# Shaping a nanobody against a Burkholderiaceae transposase

The surface this nanobody covers combines strands of mixed hydrophobic and charged residues with a loop at the end of the target chain. It belongs to a transposase from Burkholderiaceae, and the sequence shown may be just one domain of that protein. All structures and outcomes here are computed by prediction, and none is measured in a lab.

Target sequence: MLFPPLRVRMKRKPVRGTLARYEERIVEVLGEARGQRVMIRSIHPDGIERQTAVKWVNLLPLDGQLF

Starting nanobody: QVQLVESGGGPVEAGGSLRLSCAASGRTSSSFLMAWFRQAPGKEREFLSVLFWSSSSRSIADSVKGRFTMSRDPAKITVYLQMNGLKPEDTAVYYCAAFDAGRPVRGPFLNGPYDWGQGTQVTVSS

This is the structural model for those sequences.
């Protein structure tokens, strides 16, 4: 494996009202969910909002180093 | 498509405070984000904070967390950056930026297609 750019991980569980990146989307953290997860909301180009629970360690902070 | 005007910069002594403002005009959307960046001479542009307009959800860079806070005026399309405990290292041009959260983030967030303000200079003397 070549030396890829480092990904900066979330340092702590994000609270409601935090913005973060999940996959290719900017998402809002809506609150806690079971199993070390948070409920997130994403907005898509068709205007439809999608909500799901994800492991919070899979969120990336919005950080200039990674972006 | 969105025009942004920053204000509130200027000289300030170390330890002091400033509040920057960014007023937006033109076409906005329900997926509208506003952000603050800065660029010091000879350095790369640095992300500071971002706010999702419709919900006020936000993020702030660790390098300024605890000193800088971002907020919005509910009566008009304006965001603020409150800067406390200023240090000479905070000397930079501060930029407001806007973009649409409905688009996928392909590649670095820092390099996204933003609408930019003209910038406002903050100079912190020791």
């Amino acid at each position: 494996m070549l030396f890829p750019p480092l990904r900066v991980r979330m340092k702590r569980k994000p609270v409601r009202g935090t913005l973060a990146r999940y996959e290719e989307r900017i998402v809002e953290v809506l609150g806690e969910a079971r199993g070390q997860r948070v409920m997130i909301r994403s907005i898509h180009p068709d205007g439809i909002e999608r909500q799901t629970a994800v492991k919070w360690v899979n969120l990336l902070p919005l950080d200039g180093q990674l972006f | 498509q969105v025009q942004l005007v920053e204000s509130g910069g200027g000289p300030v002594e170390a330890g002091g405070s400033l509040r920057l403002s960014c007023a937006a005009s033109g076409r906005t959307s329900s997926s509208f984000l506003m952000a603050w960046f800065r660029q010091a001479p000879g350095k790369e542009r640095e992300f500071l904070s971002v706010l999702f307009w419709s919900s006020s959800s936000r993020s702030i860079a660790d390098s300024v967390k605890g000193r800088f806070t971002m907020s919005r005026d509910p009566a008009k399309i304006t965001v603020y950056l409150q800067m406390n405990g200023l240090k000479p290292e905070d000397t930079a041009v501060y930029y407001c930026a806007a973009f649409d959260a409905g688009r996928p983030v392909r590649g670095p967030f820092l390099n996204g297609p933003y609408d930019w303000g003209q910038g406002t200079q903050v100079t912190v003397s020791s």

Numbering runs sequentially along each chain, without an antibody scheme. Residues belong to the binder unless marked as the target's.

At the start, the binding loop CDR2 lies against target G17, L19 and E28. CDR3 reaches target R21 and E24 to I26, as well as the target's terminal L66 and F67. The framework, which supports these loops, adds contacts through F47 and D62.

## The CDR2 and CDR3 contact patches

Q: What happens with F to L at position 109 and L to F at position 110, in CDR3?

A: Computed binding stays about the same, and the starting design remains the running best. F109 rests against target I26 and F67, whereas the smaller leucine meets target L62. Position 110 loses its contact with target F67. New contacts elsewhere, including S31 against target I43, may compensate.

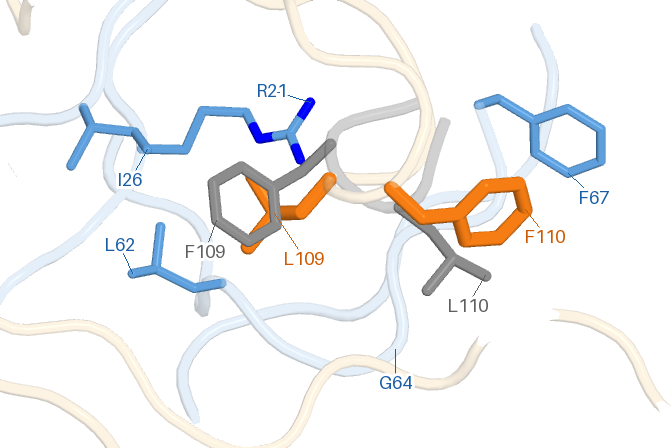
Positions 109 (F to L) and 110 (L to F) appear with target I26, L62 and F67, with old side chains gray, new ones orange and target residues blue. Here and below, any dashes link polar atoms that lie close in one sampled model; the description keeps to bonds found in a majority of the models.

Q: How does S to N at position 55, in CDR2, fare?

A: The modelled interaction gets much weaker. S55 forms a hydrogen bond with target E28, and with asparagine the binder has no reliable placement. Asparagine can also donate hydrogen bonds, so its extra length or different geometry may be the difficulty.

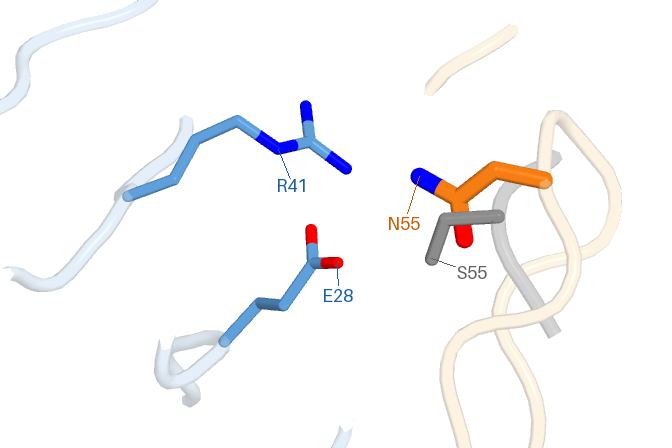
S to N at position 55 is shown with target E28 and R41.

Q: What about L to E at position 51 and R to K at position 58, both in CDR2?

A: This candidate comes out behind in the prediction. Position 51 only grazes target L19 either way, and K58 keeps the backbone hydrogen bonds to target G17 and L19. These contacts do not explain the loss, though D62 now lies near the similarly charged target D63.

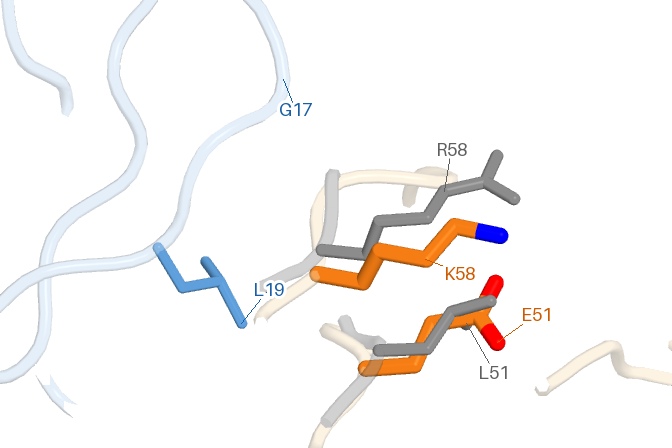
Positions 51 (L to E) and 58 (R to K) appear with target G17 and L19.

Q: What follows from V to G at position 105 and R to G at position 106, in CDR3?

A: Computed binding goes down. V105 nestles among target R21, E24, R25 and I26, while glycine holds no lasting contact. Position 106 is peripheral before and after. The binder shifts and R58 loses its backbone pairing, perhaps because two glycines remove packing and loosen the loop.

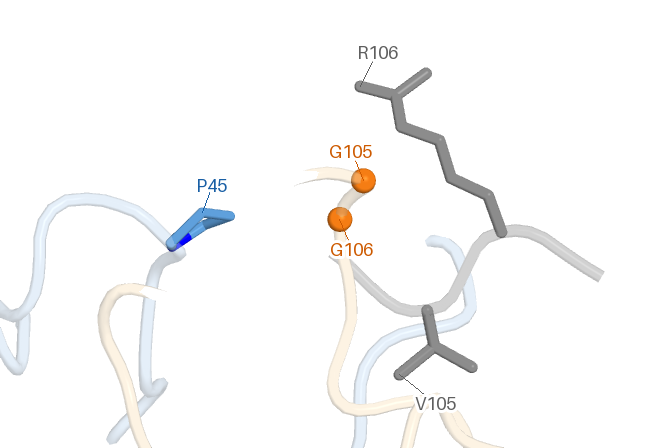
Positions 105 (V to G) and 106 (R to G) appear with target P45, the old binder overlaid on the new pose.

Q: How does a candidate do with F to L at position 52 in CDR2, plus G to S at position 102 and V to I at position 105 in CDR3?

A: It comes out ahead in the prediction and becomes the running best. L52 keeps target L19 but gives up target E28 and I43. S102 retains a backbone hydrogen bond to target R25 and adds packing on target I43 and H44, which glycine lacks. I105 preserves the bonds to target R21 and E24. The added packing may help, but no change is tested alone here.

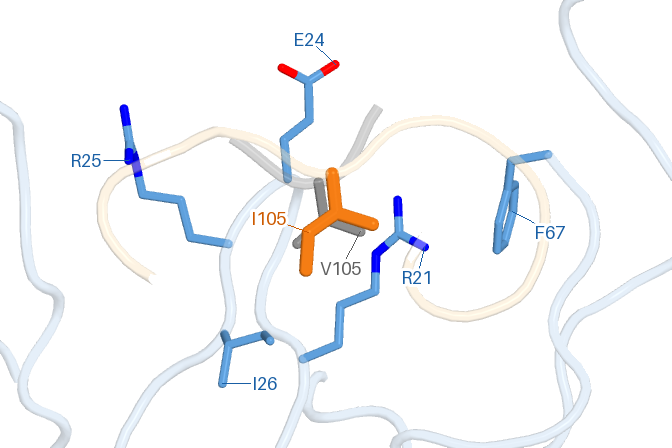
V to I at position 105 is shown with target R21, E24, R25, I26 and F67.

## Around target L19, R21 and I26

Q: What is the effect of L to V at position 52 in CDR2 with G to A at position 107 in CDR3?

A: Computed binding drops sharply. In the running best, L52 touches target L19 and the G107 backbone bonds to target R21, but this candidate finds no dependable pose. Valine may fall short, or alanine may disturb a backbone shape that glycine allows.

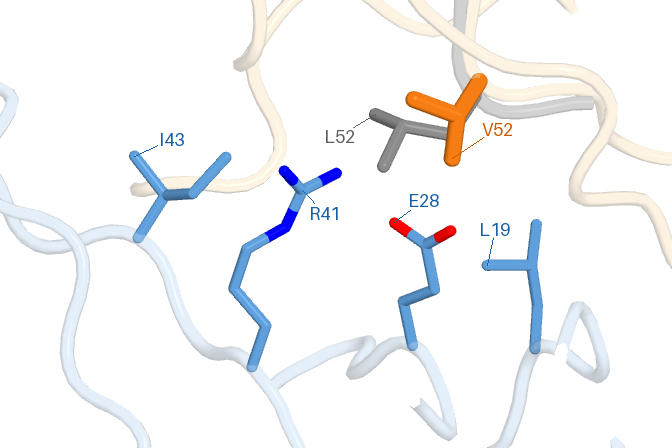
L to V at position 52 is shown with target L19, E28, R41 and I43.

Q: What does V to E at position 50, in CDR2, do?

A: The modelled interaction gets weaker. Valine sits against target L19, whereas glutamate meets target L62, and R58 loses its backbone bonds to target G17 and L19. A charge is probably costly in this hydrophobic spot.

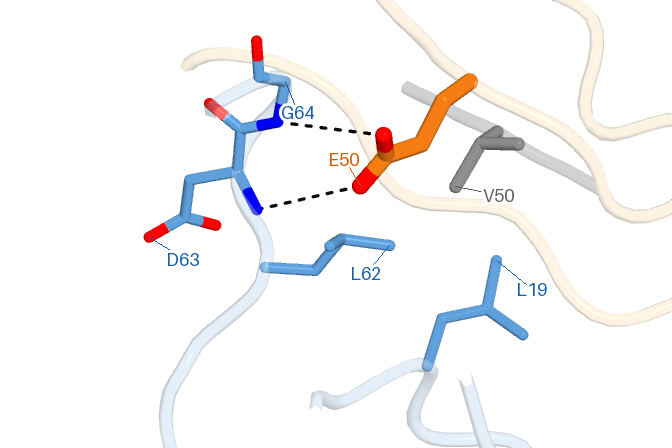
V to E at position 50 is shown with target L19, L62, D63 and G64.

Q: What comes of R to P at position 58 in CDR2, with I to G at position 105 and F to E at position 109 in CDR3?

A: The candidate falls far behind in the prediction, and its placement is uncertain. Proline lacks the backbone NH for pairing with the target strand at G17 and L19. Glycine removes the side chain that meets target I26, and glutamate puts a charge where F109 now touches target L62. Any of these could contribute.

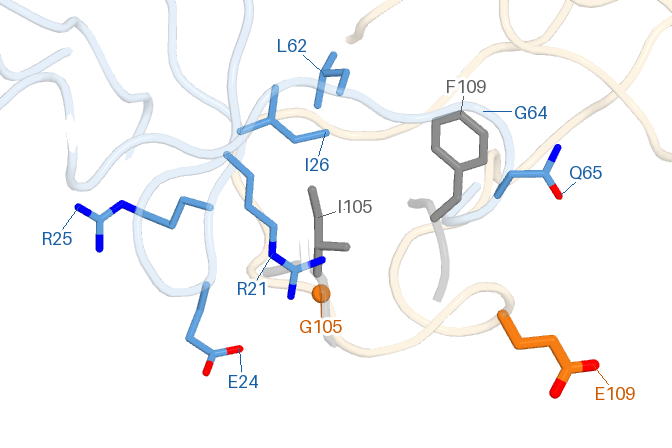
Positions 105 (I to G) and 109 (F to E) appear with target R21, E24, I26 and L62.

Q: How about S to W at position 31 in CDR1 and F to V at position 99 in CDR3?

A: Computed binding declines. Tryptophan touches target I43 just as serine does, gaining no new partner for its bulk. Valine loses the contact F99 makes with target I26, plausibly because it is too short.

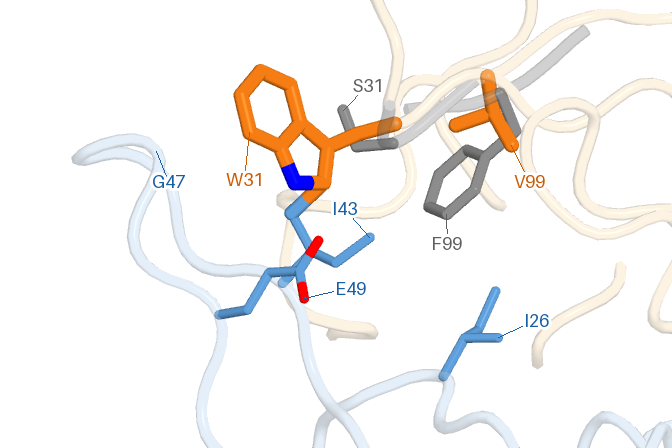
Positions 31 (S to W) and 99 (F to V) appear with target I26, I43, G47 and E49.

Q: What happens with L to E at position 52 in CDR2 and G to D at position 107 in CDR3?

A: The modelled interaction becomes far weaker, with no trustworthy pose. Glutamate replaces a hydrophobic partner of target L19 near the acidic target E28, while aspartate may constrain the backbone that bonds to target R21. Since both positions again change together, their effects cannot be separated.

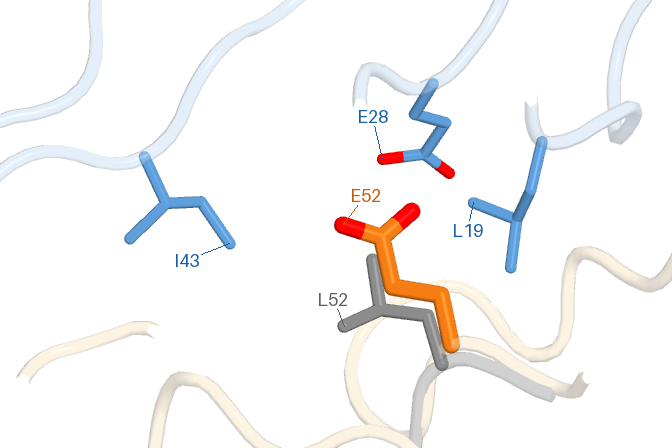
L to E at position 52 is shown with target L19, E28 and I43, the candidate overlaid on the earlier pose.

Q: And R to P at position 58 in CDR2 with I to P at position 105 in CDR3?

A: This pair lands far behind in the prediction, which settles on no clear arrangement. Both original residues pair backbone to backbone, R58 with target G17 and L19, and I105 with target E24. Proline cannot donate such a bond, so it probably disrupts one or both pairings.

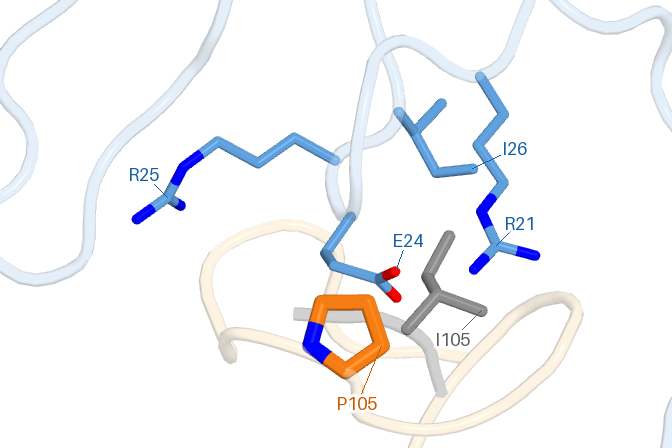
I to P at position 105 is shown with target R21, E24, R25 and I26.

## Around target E24 to E28 and I43

Q: What results from S to F at position 30 in CDR1, S to L at position 57 in CDR2 and P to F at position 108 in CDR3?

A: Computed binding goes down steeply, and the binder cannot be placed with confidence. S30 only brushes target I43, but S57 hydrogen-bonds to target E28 and P108 rests on target L66. Losing the S57 hydroxyl is one plausible cause, and crowding by three larger side chains is another.

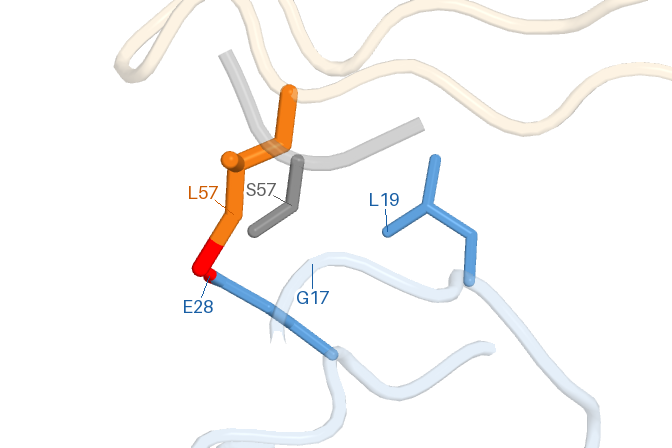
S to L at position 57 is shown with target G17, L19 and E28.

Q: What does I to V at position 105, in CDR3, do alone?

A: The prediction is about level, so the running best keeps isoleucine. Both residues touch target I26 and make backbone bonds to target R21 and E24. This suggests that the earlier gain owes more to position 52, position 102 or both.

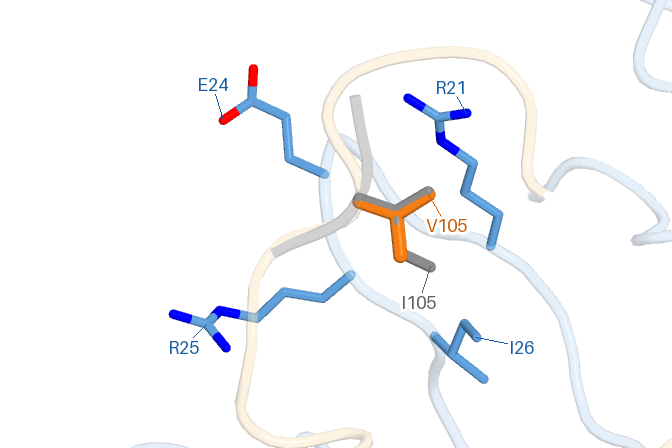
I to V at position 105 is shown with target R21, E24, R25 and I26.

Q: How do A to V at position 101 and R to I at position 103, in CDR3, fare?

A: The modelled interaction weakens. V101 packs against target I26 and I43, where alanine hardly reaches the target, and I103 loses arginine's faint touch on target R25. The contacts offer no clear explanation.

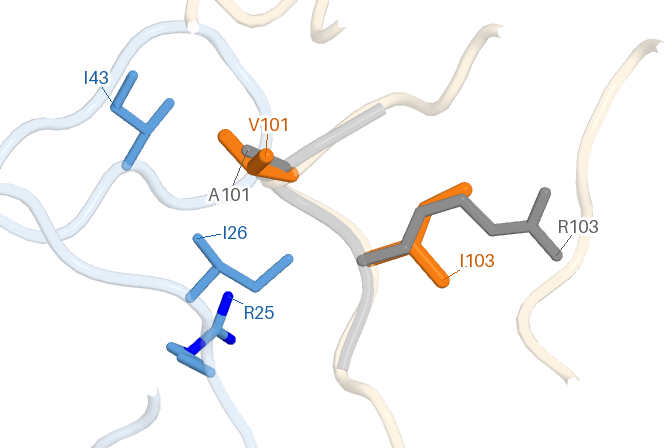
Positions 101 (A to V) and 103 (R to I) appear with target R25, I26 and I43.

Q: What about S to P at position 57 in CDR2, with P to A at position 104 and I to L at position 105 in CDR3?

A: The candidate comes out behind in the prediction. P57 stays against target G17, L19 and E28 but loses the hydrogen bond, and A104 loses a marginal contact. The binder shifts, with L105 meeting target H44 instead of target R21, E24 and I26. Lost hydrogen bonds in both loops may account for the decline.

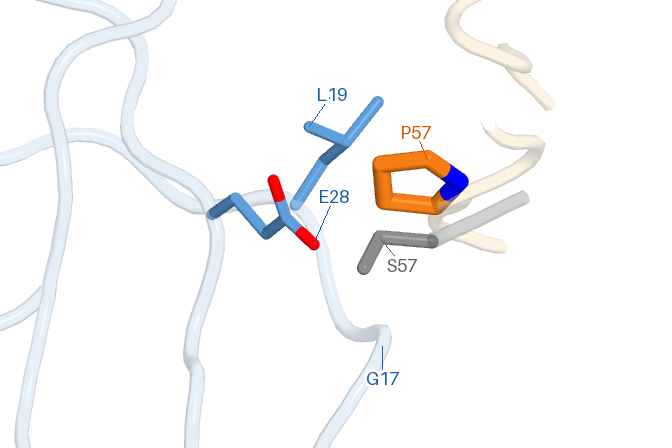
S to P at position 57 is shown with target G17, L19 and E28.

## The target's terminal loop and E28

Q: What follows from R to T at position 58 in CDR2 and F to R at position 109 in CDR3?

A: Computed binding goes up, making this the running best. T58 keeps the backbone pairing with target G17 and L19, and threonine generally suits strands. R109 trades packing on target L62 for target L66 and hydrogen-bonds to the backbone of target G64 and F67. Framework F37 and F47 also gain contact with target F67. A better hold on this loop may explain the gain, though either change could contribute.

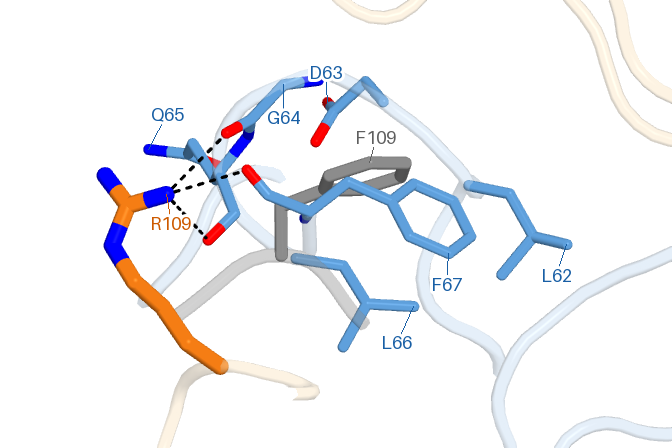
F to R at position 109 is shown with target L62 through F67.

Q: What is the effect of S to D at position 57, in CDR2?

A: The modelled interaction gets much weaker. Serine fits against target G17 and L19 and bonds to target E28, whereas aspartate keeps no stable contact. S31 and S102 also lose target I43. Repulsion between aspartate and target E28 is a likely reason.

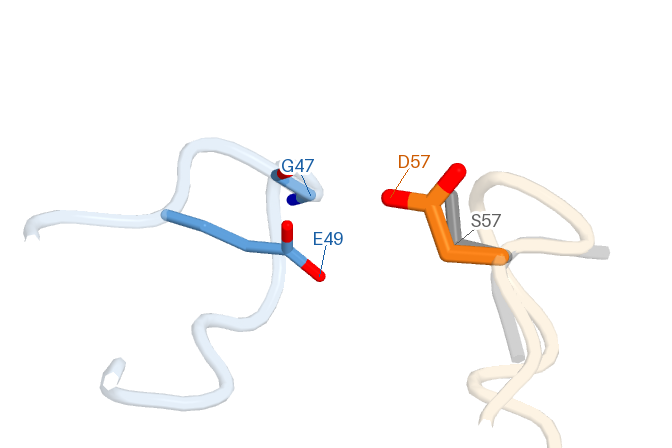
S to D at position 57 is shown with target G47 and E49, the old binder overlaid on the new pose.

Q: How does L to Y at position 110, in CDR3, fare?

A: It comes out ahead in the prediction and becomes the running best. Tyrosine keeps leucine's backbone bond and packing with target L66 and adds target F67. Its broad ring may cover these hydrophobic residues well enough to outweigh the loss of a salt bridge between R106 and target E24.

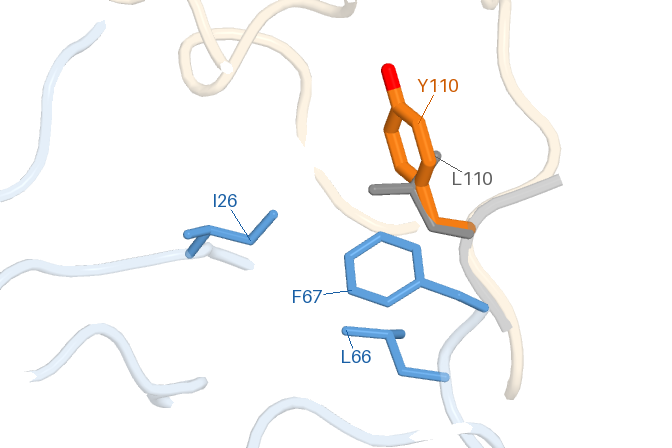
L to Y at position 110 is shown with target I26, L66 and F67.

## The whole interface

The overall best design carries L52, T58, S102, I105, R109 and Y110. It comes out far ahead of the start in the prediction, with a confidently modelled interface.

Final nanobody: QVQLVESGGGPVEAGGSLRLSCAASGRTSSSFLMAWFRQAPGKEREFLSVLLWSSSSTSIADSVKGRFTMSRDPAKITVYLQMNGLKPEDTAVYYCAAFDASRPIRGPRYNGPYDWGQGTQVTVSS

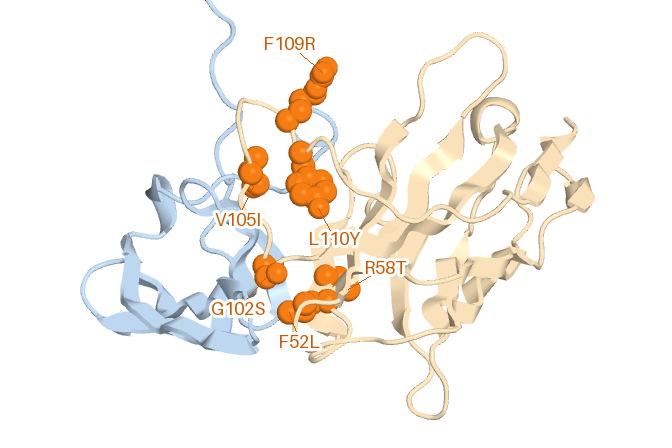
The final complex shows the target in pale blue and the binder in pale orange, with side chains that differ from the start as orange spheres.

In CDR2, the predictions favor small hydroxyl side chains at positions 55 and 57, facing target E28, and hydrophobic ones at positions 50 and 52, near target L19. Position 58 needs a backbone able to pair with target G17 and L19, which arginine, lysine and threonine all supply.

In CDR3, they favor valine or isoleucine at position 105, paired with target E24, and accommodate serine at position 102 beside target H44. At the target's terminal L66 and F67, they favor tyrosine at position 110 alongside R109, supported by the aromatic F37, F47 and F99. Context may matter here, since phenylalanine at position 110 brings no gain when paired with L109.

The clearest changes to avoid, each lowering computed binding on its own, are glutamate at position 50, asparagine at 55 and aspartate at 57. With less certainty, the combined changes also argue against proline at 58 or 105, glycine at 105 and replacing G107.